Designing a minibinder for a DUF4440 domain-containing protein

The target is a DUF4440 domain-containing protein: MAAKIIEAIRGLERERFRAMVDGDGQSLDTLLAENVSYVHTNGKRETKRQFIDGIVAGRRRYRQIEVQSQDVLPVGRETCVVTGRALIEMEANNGALLFPIAYTAIHTQADGQWRLIAWQATRCAIE

The starting binder is: NRFTRADFEIFRRNVRSYFPGDKVSEDLLEEIETLFDQGGEVSPALQARIDPIADKLFGLMDV

Computed backbone of the complex, before any changes:
Amino acid sequence: MAAKIIEAIRGLERERFRAMVDGDGQSLDTLLAENVSYVHTNGKRETKRQFIDGIVAGRRRYRQIEVQSQDVLPVGRETCVVTGRALIEMEANNGALLFPIAYTAIHTQADGQWRLIAWQATRCAIE
Amino acid sequence: NRFTRADFEIFRRNVRSYFPGDKVSEDLLEEIETLFDQGGEVSPALQARIDPIADKLFGLMDV
């Protein structure tokens, strides 16, 4: 049971990052809970609609998201906590910028469907 | 946590991307690179010059 949850959540993490890079609003709409809290490294909190709209409109452009480490912790059968480190490359006016982050993501299952309900990222150094 | 060569490689890339051709920032990058090439470590004084730039770069984006 735990191994199946862990594999599923790792897959959903990869799919969310792919959708962010590709600007795939449809996939993001499926992956995020309606009441998700998405907190960026600068402390800005966005709703689901705000987060997706920023990506789809091209105001926030992810070039690449490289996961450097990831621990997946199932908590019961309906909640999973992910902690990780990633290297995020984003388009900026003068070129791309590269941001090492540490993050926590929380997924919950309802009606057989896992969705992200919380994201919190912080700035970090390379370990 | 010490500022490592791996930290420097990211810092340098971001500085050059955002401040292309800026002499002051290029001089700082050369100083840090020379230090690491000689097997040295970033001093507190040098870190105090790095930190404001790194803070600015990280503050530019909703990451």

All structures and effects on binding here are computed predictions, not measurements.

Round 1. We begin with V63Q. The binder's last residue, Val63, hydrogen-bonds through its backbone to target His40 and Thr41 and rests against Thr41, Ile88, Met90 and Phe99. The mutant complex is predicted to be far looser than the starting one, our running best. It has no reliable pose to inspect, but a polar amide probably suits this greasy pocket poorly.

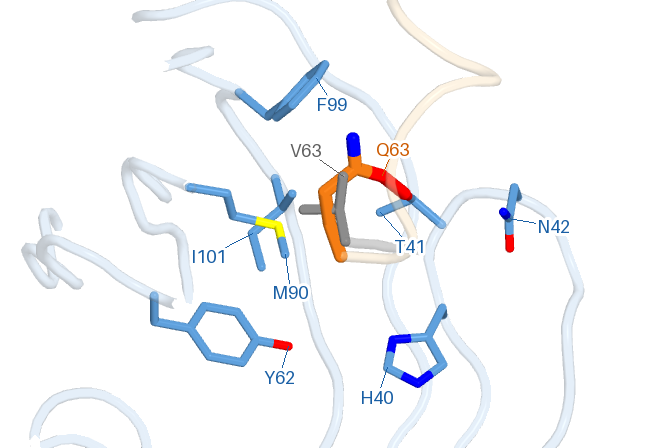
V63Q near target His40, Thr41, Met90 and Phe99, with the old side chain gray, the new one orange and target residues blue. These views use one predicted model apiece and draw its polar contacts as dashes; the description keeps to bonds found in a majority of the models.

Round 2. Next is D7W, in the binder's first helix, where Asp7 hydrogen-bonds to the backbone of target Ile126. Introducing it lowers the predicted affinity. Tryptophan lies against target Pro100, Ala125 and Ile126, but the hydrogen bond goes, as does binder Ala6's contact with Ile126. The added surface apparently cannot repay those losses.

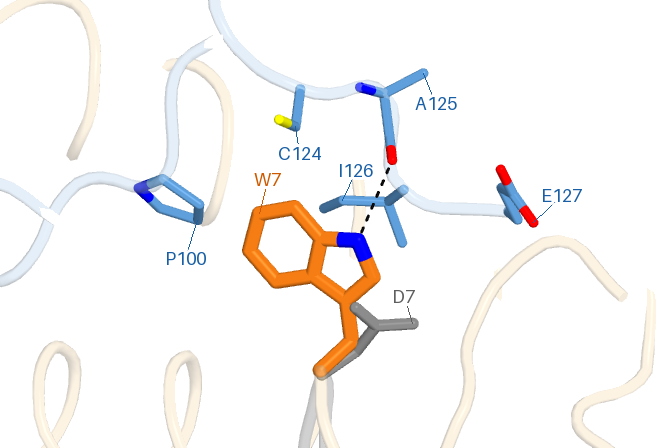
D7W beside target Pro100, Ala125 and Ile126.

Round 3. Further along that helix, S17P replaces a serine that hydrogen-bonds to the backbone of target Ala96. This mutation is expected to hinder binding. Proline's backbone bonds to target Asn94, but the Ala96 bond is lost, along with binder Tyr18's bond to Asn94. Proline has no backbone NH and may also distort the helix.

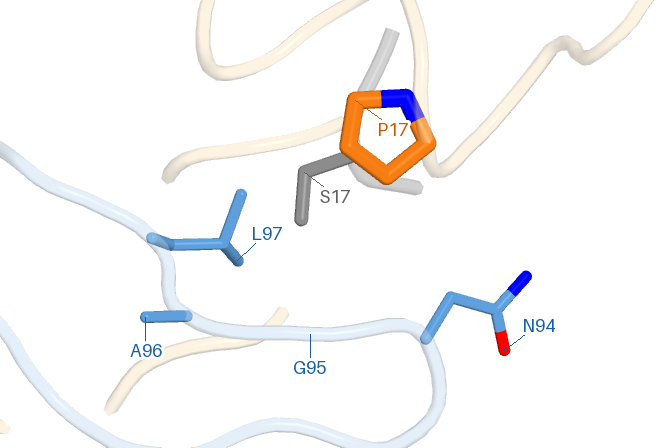
S17P beside target Asn94, Gly95, Ala96 and Leu97.

Round 4. N14R changes a first-helix asparagine that sits against target Leu97 and Leu98 and hydrogen-bonds to the Leu98 backbone. Afterward, the binder is predicted to bind far more loosely. No trustworthy pose emerges, though arginine is plausibly too long for a spot so close to the target's strand.

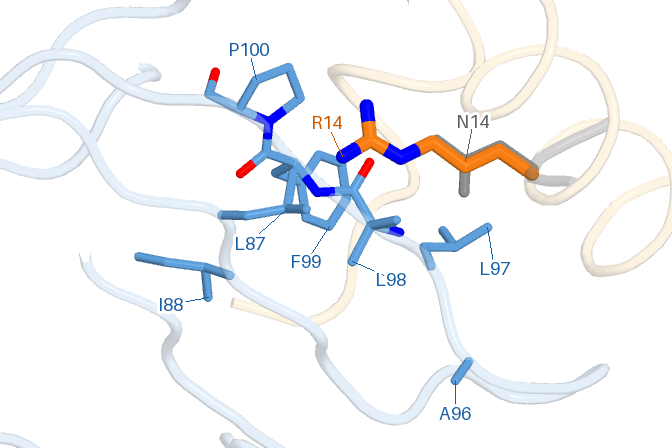
N14R, overlaid on the earlier design's pose, near target Leu97, Leu98 and Phe99.

Round 5. In the third helix we have L60E, where the leucine only grazes target Leu97. The modelled complex is about as tight as the running best, so we keep leucine. Glutamate finds no lasting partner, and presumably there was little to lose.

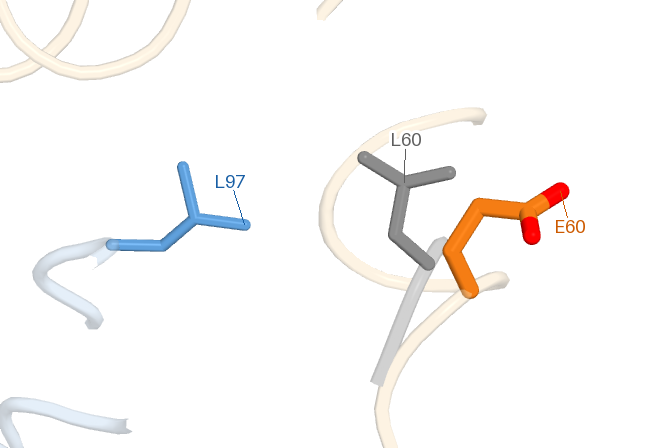
L60E near target Leu97.

Round 6. Now three mutations together, S17I+Y18Q+A54E. Binder Ser17 bonds to target Ala96, Tyr18's backbone bonds to target Asn94, and Ala54, in the third helix, just brushes target Arg123. Introducing the set raises the predicted affinity, making this the running best. Ile17 lies against target Asn94, Gly95 and Leu97, while binder Arg13 picks up a bond to the Ala96 backbone. Gln18 and Glu54 make only glancing contact. Isoleucine's nonpolar packing may help, but we cannot credit any one mutation.

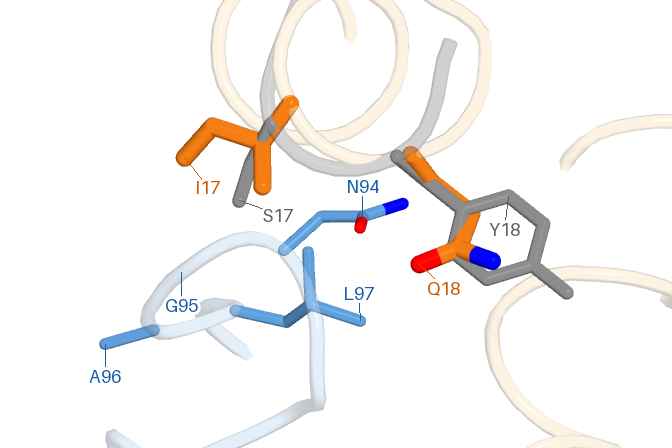
S17I and Y18Q beside target Asn94, Gly95, Ala96 and Leu97.

Round 7. M61V is in the binder's tail, where methionine touches target Met90, Ala92 and Phe99. It is predicted to help binding, and we carry it forward. Valine keeps all three partners, binder Leu60 now reaches Ala92, and binder Gln18 bonds to target Asn93. A shorter, stiffer side chain may let its neighbors settle closer.

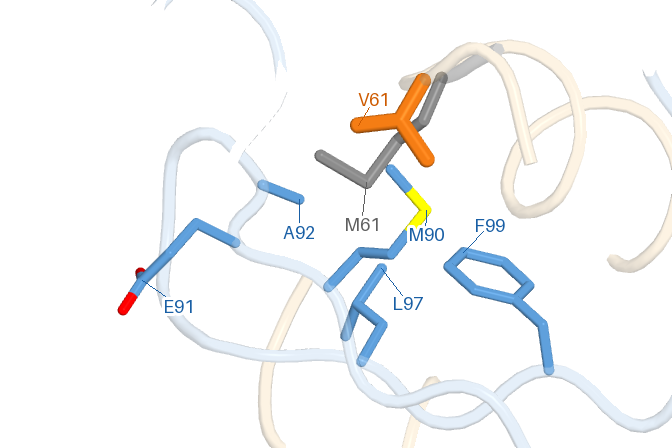
M61V beside target Met90, Ala92 and Phe99.

Round 8. With F58W, we change a third-helix ring that currently rests on target Phe99 and Arg123. After this mutation, the binder is expected to bind tighter, and it becomes the running best. Tryptophan holds both contacts and adds target Thr41, Pro100 and Ile101. The larger ring seems to fill this mostly nonpolar patch more completely.

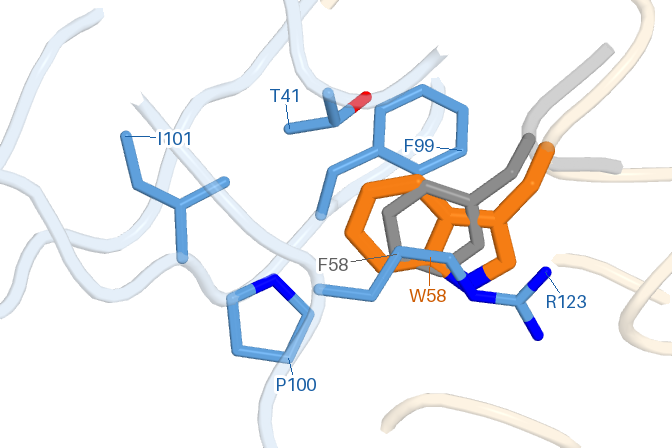
F58W among target Thr41, Phe99, Pro100, Ile101 and Arg123.

Round 9. Back in the tail, we try D62T. Binder Asp62 touches target His40, hydrogen-bonds to Asn42 and forms salt bridges with Lys44 and Arg60. The resulting complex is predicted to be looser than the running best. Threonine keeps His40 and makes a backbone bond to target Tyr62, but loses the Asn42 bond and both salt bridges. This positive corner probably needs a negative partner.

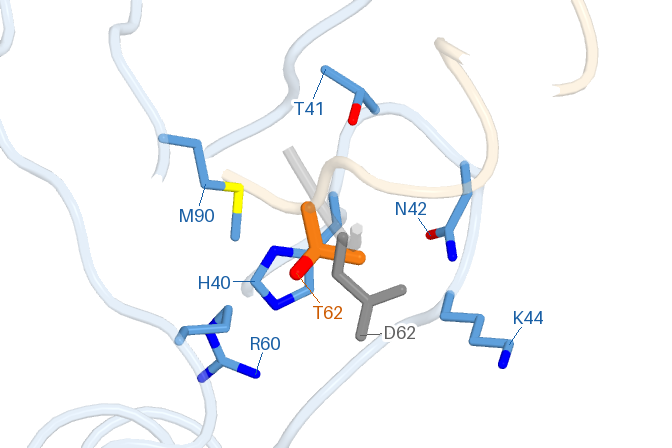
D62T near target His40, Asn42, Lys44 and Arg60.

Round 10. R2K sits in the binder's opening loop, where arginine has no persistent contact with the target. Introducing it leaves the predicted affinity about the same, and arginine stays. Lysine keeps the charge and likewise touches nothing steadily.

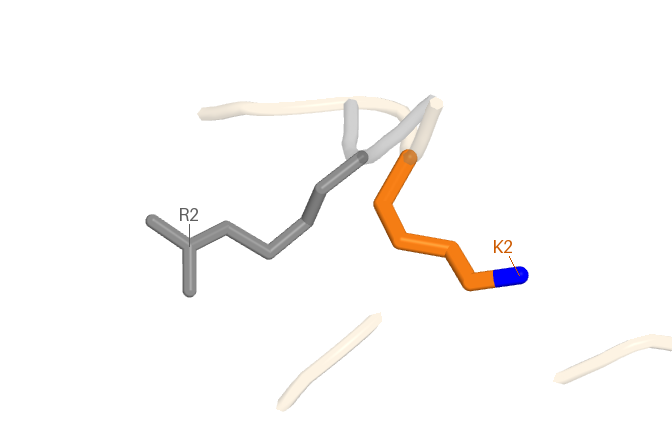
R2K, with no target residue close enough to draw.

Round 11. Consider D7E+Q18F+W58E. Binder Asp7 touches target Ala125 and bonds to Ile126, Gln18's backbone bonds to target Asn94, and Trp58 covers the patch around target Phe99. The combination is predicted to hinder binding severely. Glu7 preserves its contacts, and Phe18 trades the Asn94 bond for packing on target Leu97. Glu58 touches only target Arg123, whose salt bridge with binder Asp55 disappears. Replacing the big ring with a charge is the likeliest cause, although this round does not isolate it.

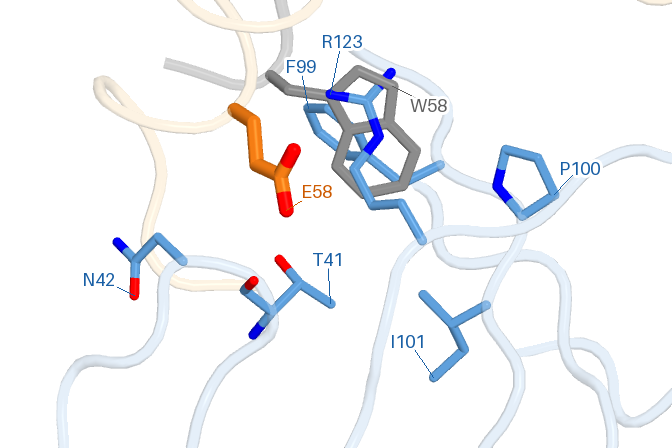
W58E near target Thr41, Phe99, Pro100, Ile101 and Arg123.

Round 12. I17R replaces the isoleucine now lying against target Gly95 and Leu97. After it, the binder is expected to bind more loosely. Arginine bonds to the target Ala96 backbone, as serine once did, but gives up that packing. This suggests that nonpolar contact is worth more here than the hydrogen bond.

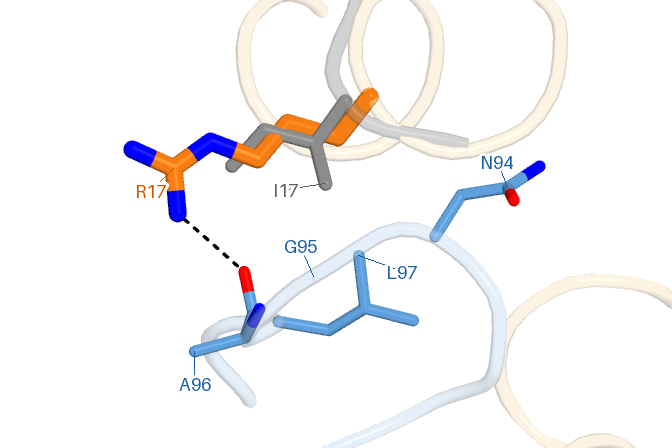
I17R beside target Gly95, Ala96 and Leu97.

Round 13. We come to N14Y+L57F+V63L. Binder Asn14 holds the target's strand at Leu97 and Leu98, Leu57 in the third helix skims target Leu97 and Phe99, and Val63 occupies its pocket. The modelled complex is far looser than the running best. Tyr14 retains only Leu97, while Phe57 presses on Leu97 and Phe99. Leu63 keeps target His40 and Ile88 but leaves Thr41, Met90 and Phe99 for Met20, Tyr62, Ile65 and Trp119. Disturbing two anchors probably outweighs the new contacts, though we cannot divide the blame.

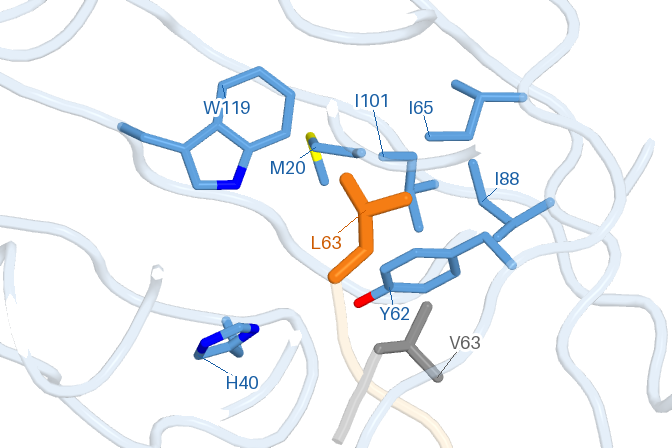
V63L among target Met20, His40, Tyr62, Ile65, Ile88 and Trp119.

Round 14. Another combination is L57I+L60K+V63K. Binder Leu57 is at the edge of target Leu97 and Phe99, Leu60 rests on target Ala92, and Val63 is in its pocket. Introducing these lowers the predicted affinity sharply. Ile57 meets Phe99, but both Lys60 and binder Val61 lose Ala92. Lys63 keeps valine's contacts and even adds a hydrogen bond to target Thr41, so contacts alone explain little. Burying a charge among nonpolar residues may be the cost, but the mutations are not separated.

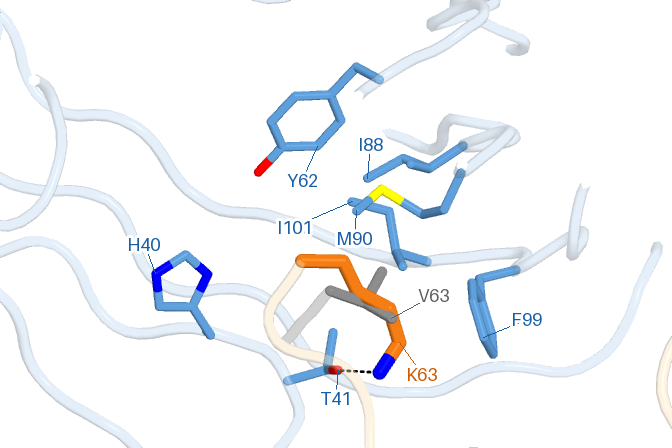
V63K among target His40, Thr41, Ile88, Met90 and Phe99.

Round 15. Q38A is in the second helix, where glutamine makes no regular contact with the target. It is predicted to be roughly binding-neutral, and we keep glutamine. Alanine also stays clear of the target, which probably explains the indifference.

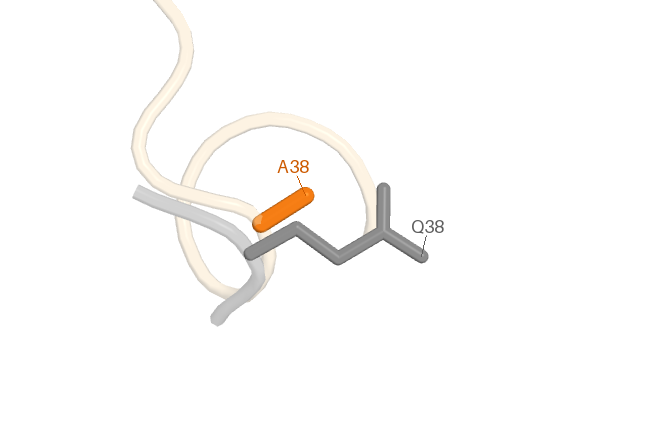
Q38A, with no target residue near enough to show.

Round 16. Here L57F comes alone, replacing the leucine that lightly touches target Leu97 and Phe99. After it, the binder is predicted to bind more loosely. Phenylalanine settles against Leu97 only. The contacts do not clearly explain the decline, though the ring may fit this edge awkwardly.

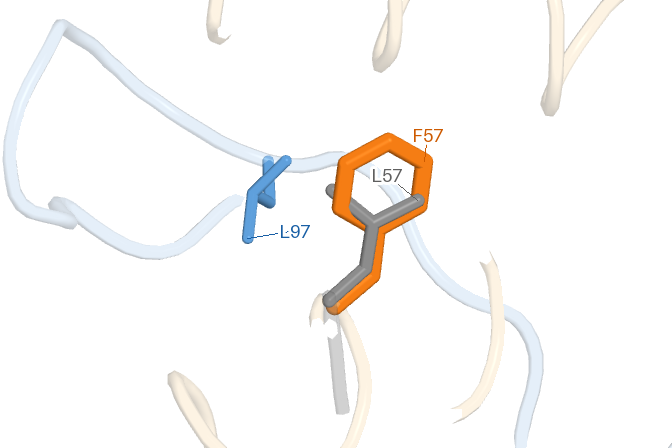
L57F beside target Leu97.

The overall best is the round 8 design, carrying S17I+Y18Q+A54E+F58W+M61V. It has a confidently modelled interface and is predicted to bind far better than the start.

Its sequence is: NRFTRADFEIFRRNVRIQFPGDKVSEDLLEEIETLFDQGGEVSPALQARIDPIEDKLWGLVDV

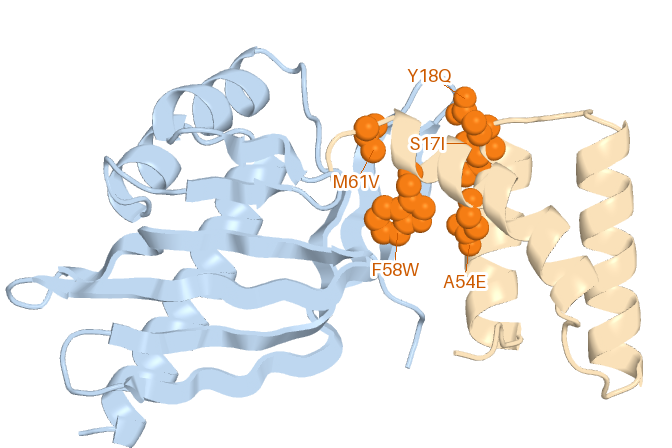
The whole final complex, with the target pale blue, the binder pale orange and side chains that differ from the start as orange spheres.

So what does this target want? The predictions favor nonpolar side chains of the right size around target Met90 and Phe99: a large aromatic at binder position 58, and compact valines at 61 and 63. Along the first helix, they favor isoleucine at 17 against target Leu97, with Asn14 and Asp7 bonding to the target backbone at Leu98 and Ile126. A negative charge at binder 62 suits target Lys44 and Arg60. Binder Ile10's packing and the salt bridges from binder Arg13 to target Glu89 and binder Asp55 to target Arg123 also appear in the final model, though none was tested directly.

The predictions argue against bulky residues at binder 7, 14 and 57, proline or arginine at 17, and losing the acid at 62. They also disfavor glutamine at 63 and, less certainly, leucine or lysine there and a charge at 58. Above all, they favor a good fit over simply touching more of the target.